Engineer: The target is the metal-binding protein SmbP: MRAISTTIAAGTLVFFMSTQVWASDAGHTSEAMEHAGKAQAHGEMGHAKDALQHAKDSLAHAKASRDDHAASHQHMDEAIKHLEEAIKHADMGHGPESAKHTEEAMKHMRQSGH

The starting minibinder is: HSAAELARLRRLQPRLNRIARELNEMERDILRQMAQAERGSEKFHHLQMHLILTRIMKGVVAAVSIDNKAKQ

Backbone model:
Amino acid sequence: MRAISTTIAAGTLVFFMSTQVWASDAGHTSEAMEHAGKAQAHGEMGHAKDALQHAKDSLAHAKASRDDHAASHQHMDEAIKHLEEAIKHADMGHGPESAKHTEEAMKHMRQSGH
Amino acid sequence: HSAAELARLRRLQPRLNRIARELNEMERDILRQMAQAERGSEKFHHLQMHLILTRIMKGVVAAVSIDNKAKQ
Repeated sequence: MRAISTTIAAGTLVFFMSTQVWASDAGHTSEAMEHAGKAQAHGEMGHAKDALQHAKDSLAHAKASRDDHAASHQHMDEAIKHLEEAIKHADMGHGPESAKHTEEAMKHMRQSGH
Repeated sequence: HSAAELARLRRLQPRLNRIARELNEMERDILRQMAQAERGSEKFHHLQMHLILTRIMKGVVAAVSIDNKAKQ
């Protein structure tokens, strides 16, 4: 009984792992997009705290989506690092530092699109 | 905010406005490229990531912007 169940489970696991490779995003891209939209909306309404929380949640999901899609992302990685700093400095009330890191993130994103 | 802090915030706001305009342009360009890319492709996912990051940046810029704060 256990040997038969183990064989079926192992076959299911291999099939599952093959399917997981093709569906590796697990909804992270959708969650990242939803939270990014909420970050923008709350920021434009003057709800800075909510905007920054949604920005953090969005970025966490974006990192997971990037990890699931394993392509070389050198400039995207740099953009993400600067965006983390921009969020951190915004949380601390450091507007000029936040703007500087946002500009650096934008520079890397432009380089990534070439 | 002290008078000095308000002066710094006022000097920062034109920079934030330029950043916001550039982010709007980036978003429009990304959306145009996504409309042409095959869904499910690596290119489409790359553009989705750019769109997500662009929208996060718009949120952060708005969060630190004096001009975007509603009546507080």

Analyst: All structures and binding effects here are computed predictions, not experimental measurements.

Engineer: Binder L53, in helix 2, rests against target I80, L83 and M109. Is the L53P variant a stronger binder?

Analyst: No, it's predicted to be far weaker. Proline keeps target M109 and reaches M76 but leaves I80 and L83. Lacking a backbone NH, it probably also distorts the helix.

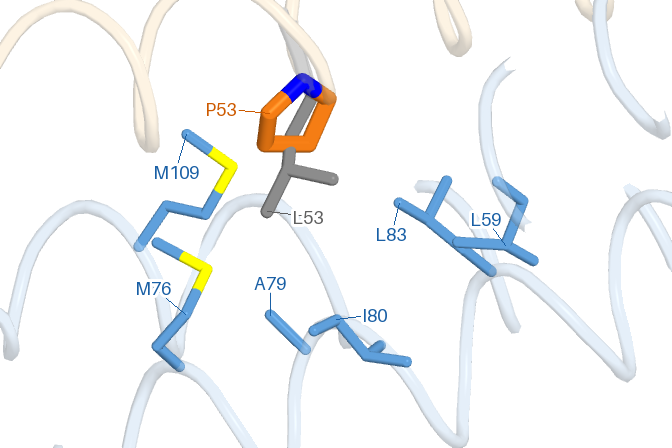
L53P, with the old side chain gray, the new one orange, and target residues, including I80, L83 and M109, blue. Only one of the repeated predictions is pictured each time, with dashes for its possible hydrogen bonds; the text counts only contacts that most of the models share.

Engineer: Binder L51, also in helix 2, touches target M33. Is L51D worse at binding than the incumbent, our best design so far?

Analyst: Yes, predicted to be worse. Aspartate makes no lasting target contact, and its short, charged side chain is likely a poor partner for methionine.

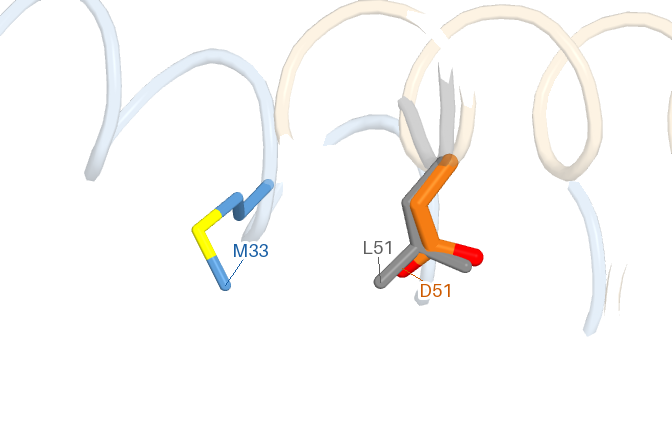
L51D beside target M33.

Engineer: In helix 2, binder H46 touches target M76 and hydrogen-bonds to S112. Would H46K be a gain or a loss for binding?

Analyst: Neither, by prediction, so histidine stays. Lysine leaves target M76 but touches S112 and bonds to its backbone, which may be an even trade.

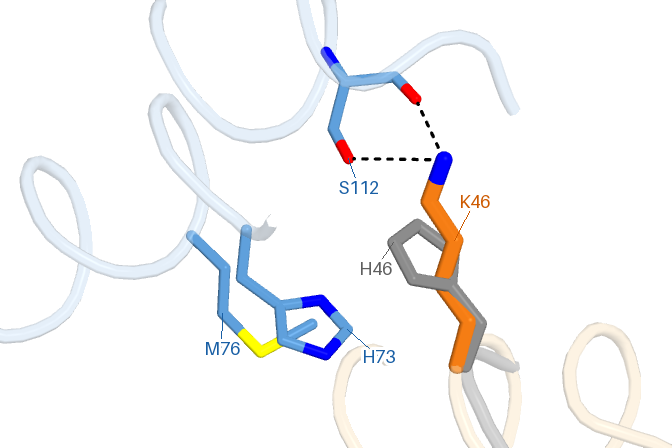
H46K with target H73, M76 and S112.

Engineer: Back to binder L51, against target M33. If we introduced L51Q, should we expect improvement?

Analyst: Yes, improvement is expected, and this becomes the incumbent. Glutamine keeps target M33, while binder R55, V60 and V64 gain target M33, L52 and G95, respectively. Neutral and longer than aspartate, it may suit a partly exposed site by lying along the methionine with its amide toward water.

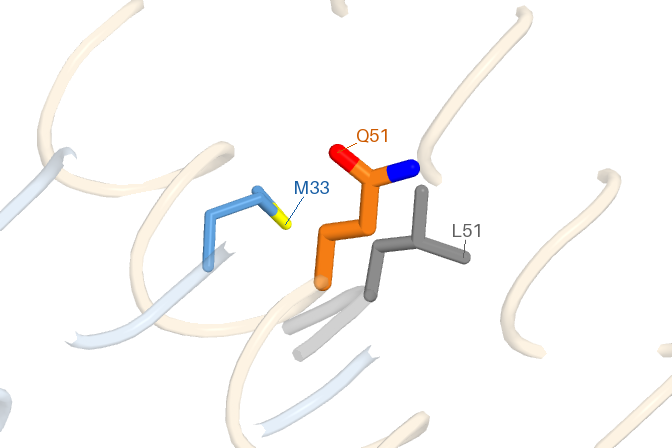
L51Q beside target M33.

Engineer: Binder I19, in helix 1, meets target A99, E103 and M106. In which direction does I19M push binding?

Analyst: Downward, in the model. Methionine keeps those partners and adds target T102, but binder R15 loses target A99 and binder M26 loses target M106. The longer chain may unsettle its neighbors.

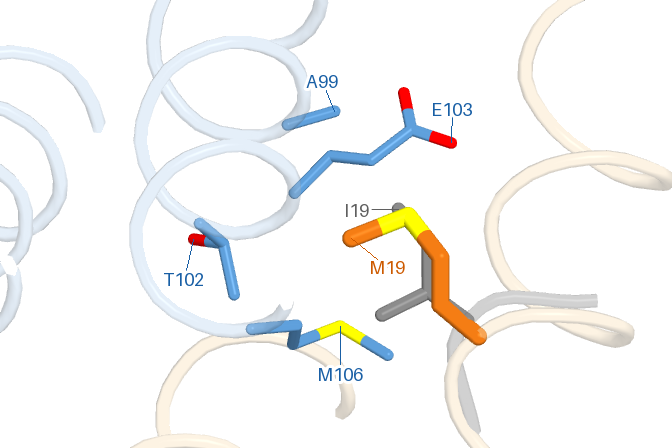
I19M with target A99, T102, E103 and M106.

Engineer: Binder A63, late in helix 2, sits against target A48 and L52. Is binding enhanced by A63T?

Analyst: No, predicted binding is diminished. Threonine touches the same pair, but binder V60 and I66 lose target L52 and A48, respectively. A branched, polar side chain may fit poorly where the helices come close.

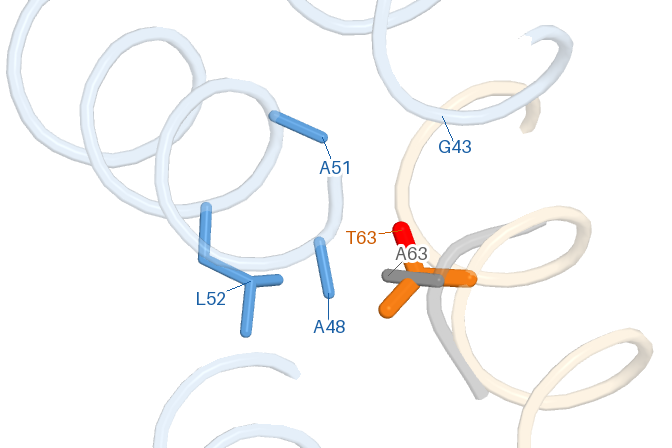
A63T with target G43, A48, A51 and L52.

Engineer: In helix 1, binder R15 touches target A99 and forms a salt bridge with E103. Is the R15L variant a stronger binder?

Analyst: No, it's predicted to be much weaker. Leucine only grazes those two residues and cannot form the bridge, suggesting that arginine's reach and charge matter here.

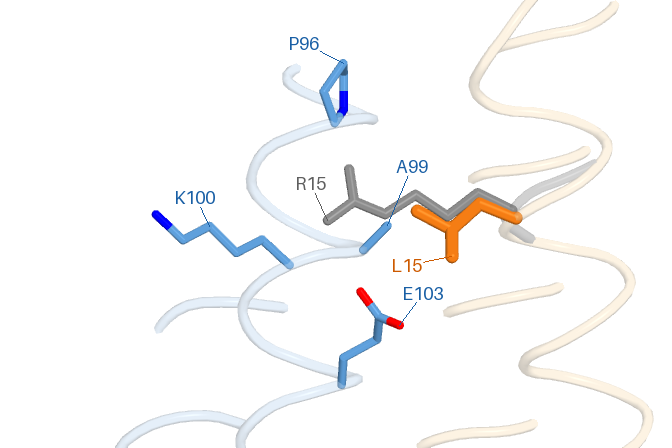
R15L with target P96, A99, K100 and E103.

Engineer: Binder M57, in helix 2, nestles among target L83, T102, M106 and M109. Is M57Q worse at binding than the incumbent?

Analyst: Yes, far worse in the prediction. Glutamine retains target L83 and T102 but loses both methionines. Burying an amide in this greasy patch is probably costly.

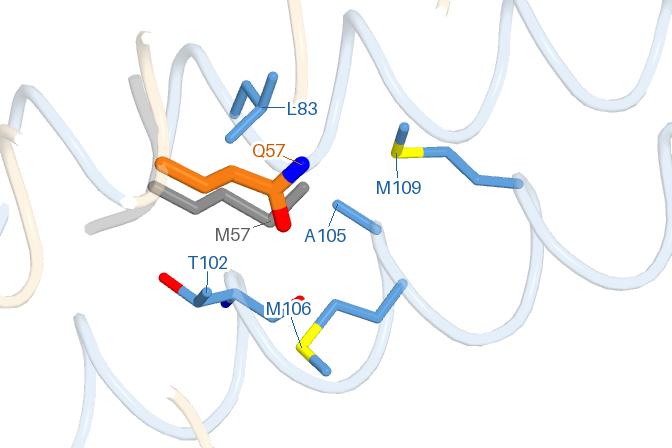
M57Q among target L83, T102, M106 and M109.

Engineer: From helix 1, binder M26 also touches target M106 and M109. Would M26W be a gain or a loss for binding?

Analyst: A large predicted loss. The variant cannot be placed reliably on the target, so its contacts are unknown. Tryptophan may simply be too bulky.

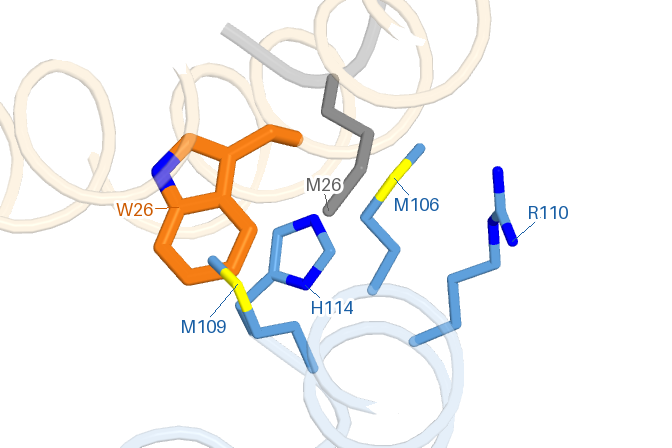
M26W laid onto the earlier design's pose, with target M106, M109, R110 and H114.

Engineer: Binder V60, in helix 2, contacts target L52. If we introduced V60I, should we expect improvement?

Analyst: No, expect a decline. Isoleucine meets target A86 and I87 instead, and binder I56 loses target L83. Even one extra carbon may disturb the fit.

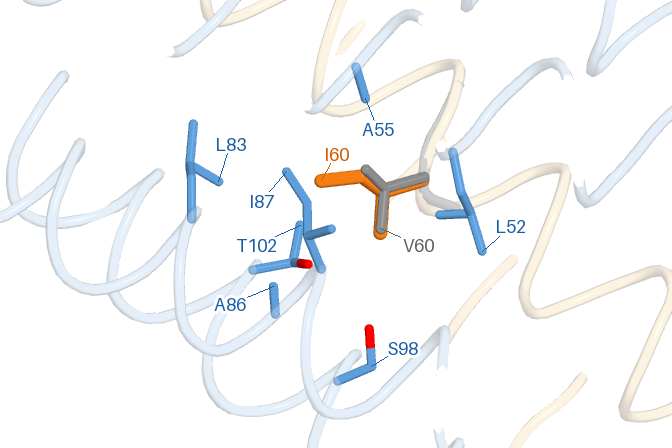
V60I with target L52, L83, A86 and I87.

Engineer: Return to binder M57, amid target L83, T102, M106 and M109. In which direction does M57S push binding?

Analyst: Downward, by prediction, though less steeply than glutamine. Serine merely brushes target L83, T102 and M109. Both replacements give up hydrophobic packing, but serine may leave a gap where glutamine buries a larger polar group.

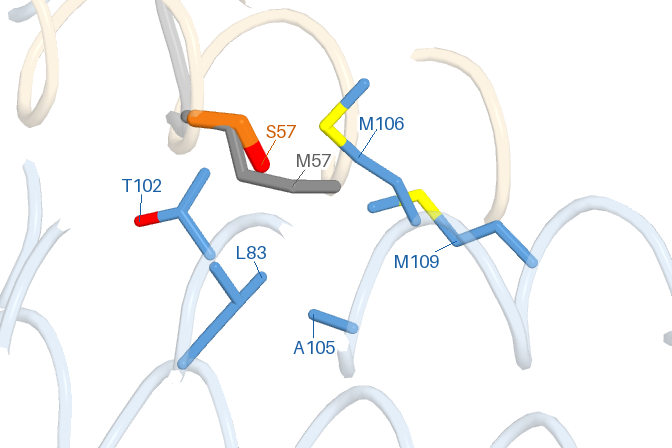
M57S among target L83, T102, M106 and M109.

Engineer: Binder I52, in helix 2, lies against target A32 and M33. Is binding enhanced by I52M?

Analyst: No, computed binding is greatly diminished. Methionine keeps both partners, while binder R55 trades target M33 for a hydrogen bond to Q40. The contacts don't explain so large a drop.

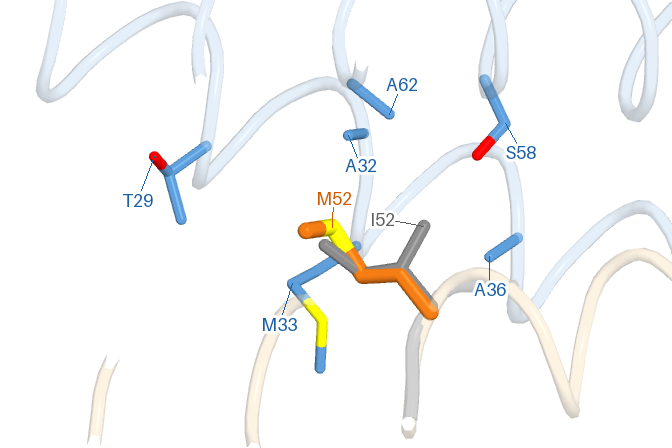
I52M with target T29, A32, M33 and A36.

Engineer: Binder H45, early in helix 2, hydrogen-bonds to target S65 and touches H69. Is the H45Y variant a stronger binder?

Analyst: Yes, it's predicted to be stronger, and the edit joins L51Q in the incumbent. Tyrosine keeps both contacts and adds a bond to the backbone of target S65, while binder E42 and H46 gain hydrogen bonds to target H73. The longer aromatic side chain may help organize this polar network.

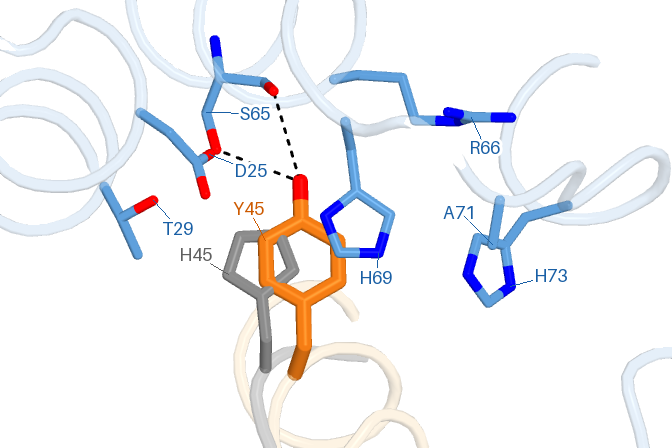
H45Y with target S65, R66, H69 and H73.

Engineer: Binder I19 still touches target A99, E103 and M106. On this new background, is I19M worse at binding than the incumbent?

Analyst: Yes, predicted to be far worse. Methionine again adds target T102, but binder R15 loses target A99, and binder R18 loses its salt bridge to target E103. Isoleucine's compact shape probably seats helix 1 better.

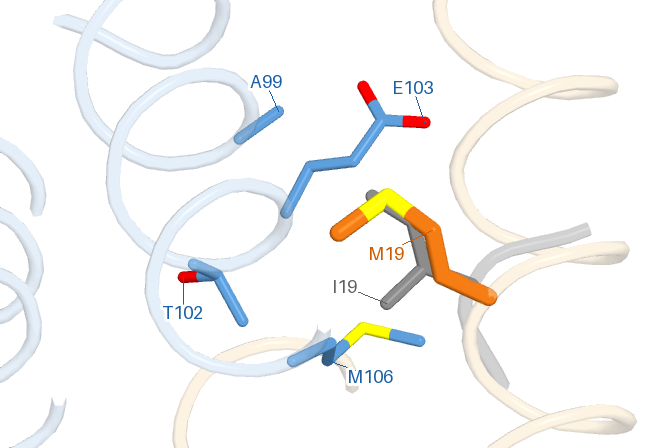
I19M with target A99, T102, E103 and M106.

Engineer: Binder K58, in helix 2, leans on target Q40. Would K58N be a gain or a loss for binding?

Analyst: A large loss, in the model. Asparagine still touches target Q40, though binder M57 loses target M106. The contacts explain little; losing lysine's charge or its stronger preference for helices may contribute.

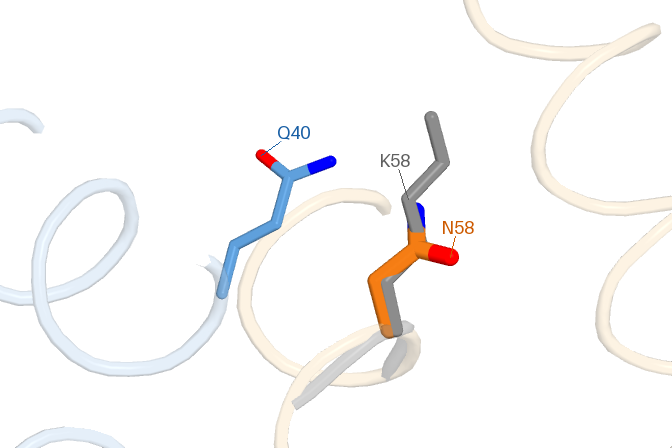
K58N beside target Q40.

Engineer: Binder V64, late in helix 2, touches target A90 and G95. If we introduced V64Q, should we expect improvement?

Analyst: No, expect no meaningful change, so valine stays. Glutamine exchanges that packing for a hydrogen bond to target S98, which may roughly compensate.

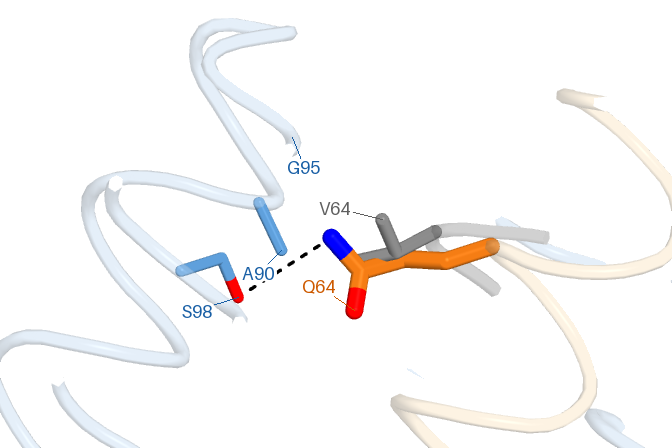
V64Q with target A90, G95 and S98.

Engineer: Binder Y45 hydrogen-bonds to target S65 and rests against H69. In which direction does Y45W push binding?

Analyst: Upward, by prediction, making this the incumbent. Tryptophan gives up the backbone bond but hydrogen-bonds to target S65 and H69 and lies against R66, H69, H73 and M76. Its broad ring likely covers this patch more fully.

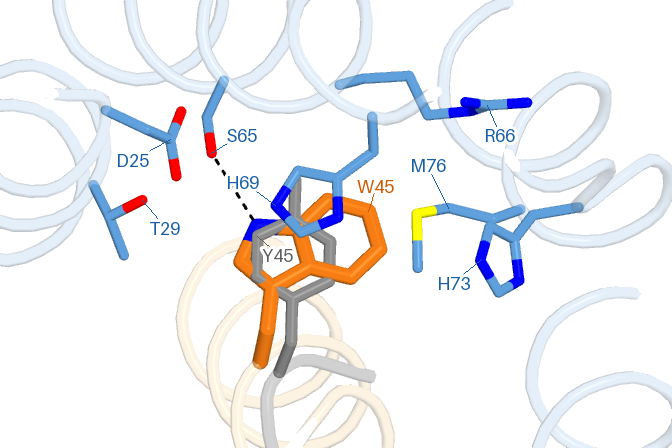
Y45W with target S65, R66, H69, H73 and M76.

Engineer: Binder M26 now touches target M106, M109 and R110. Is binding enhanced by M26V?

Analyst: No, modelled binding is diminished. Valine holds no consistent target contact, and binder I19 loses target M106. Valine is probably too short, where tryptophan seems too large.

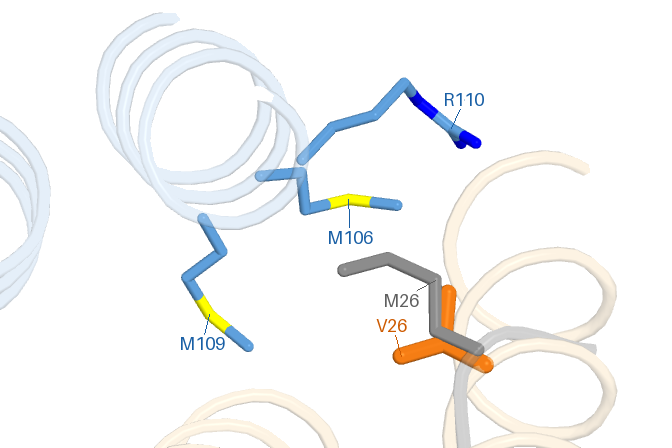
M26V with target M106, M109 and R110.

Engineer: Binder M49, in helix 2, fits against target A62 and M76. Is the M49Y variant a stronger binder?

Analyst: No, it's predicted to be far weaker. Tyrosine keeps target M76 and hydrogen-bonds to S65, H69 and the R66 backbone, but leaves A62. Binder E42 also loses its bonds to target H69 and H73, so the ring may disrupt more than it adds.

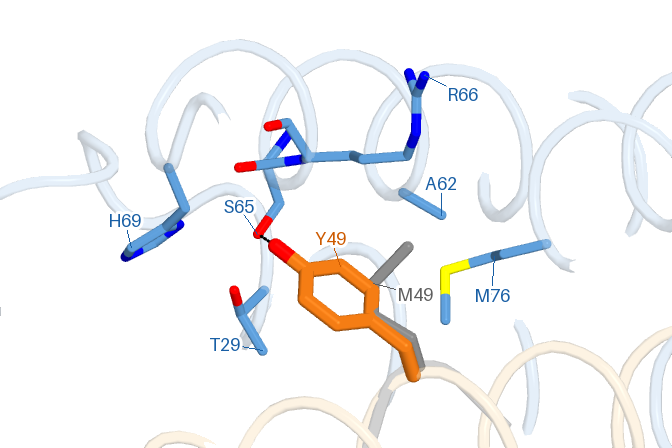
M49Y with target A62, S65, R66, H69 and M76.

Engineer: Which design is best overall?

Analyst: The one carrying H45W+L51Q relative to the start. It is predicted to bind far better than the starting design, with a confidently modelled interface. Its sequence is: HSAAELARLRRLQPRLNRIARELNEMERDILRQMAQAERGSEKFWHLQMHQILTRIMKGVVAAVSIDNKAKQ

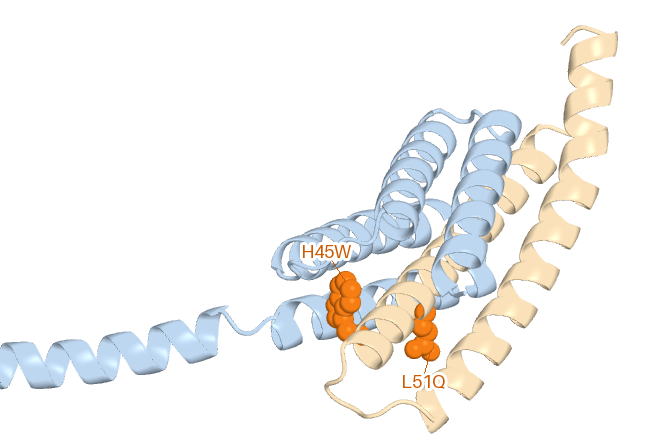
The final complex, with the target pale blue, the binder pale orange, and binder W45 and Q51 as orange spheres.

Engineer: What does this target want from a binder?

Analyst: The predictions favor two helices presenting a closely fitted hydrophobic center. Binder M26, L53 and M57 cover the patch formed by target I80, L83, M106 and M109, with flexible methionine preferred at 26 and 57. Around them, the favored binder residues are isoleucine at 19 and 52, methionine at 49, valine at 60 and alanine at 63. Even conservative replacements can cost predicted binding.

Toward the edges, the predictions favor a large aromatic that can hydrogen-bond at binder position 45, neutral glutamine at 51 against target M33, binder R15 paired with target E103, and binder K58 beside target Q40. Binder positions 46 and 64 tolerate lysine and glutamine, respectively, without benefit.

In the binder, they disfavor proline at 53, polar residues at 57, aspartate at 51, and extra bulk at 26, 49, 60 or 63. They also caution against judging an edit by its own new contacts, since those can come at the expense of its neighbors'.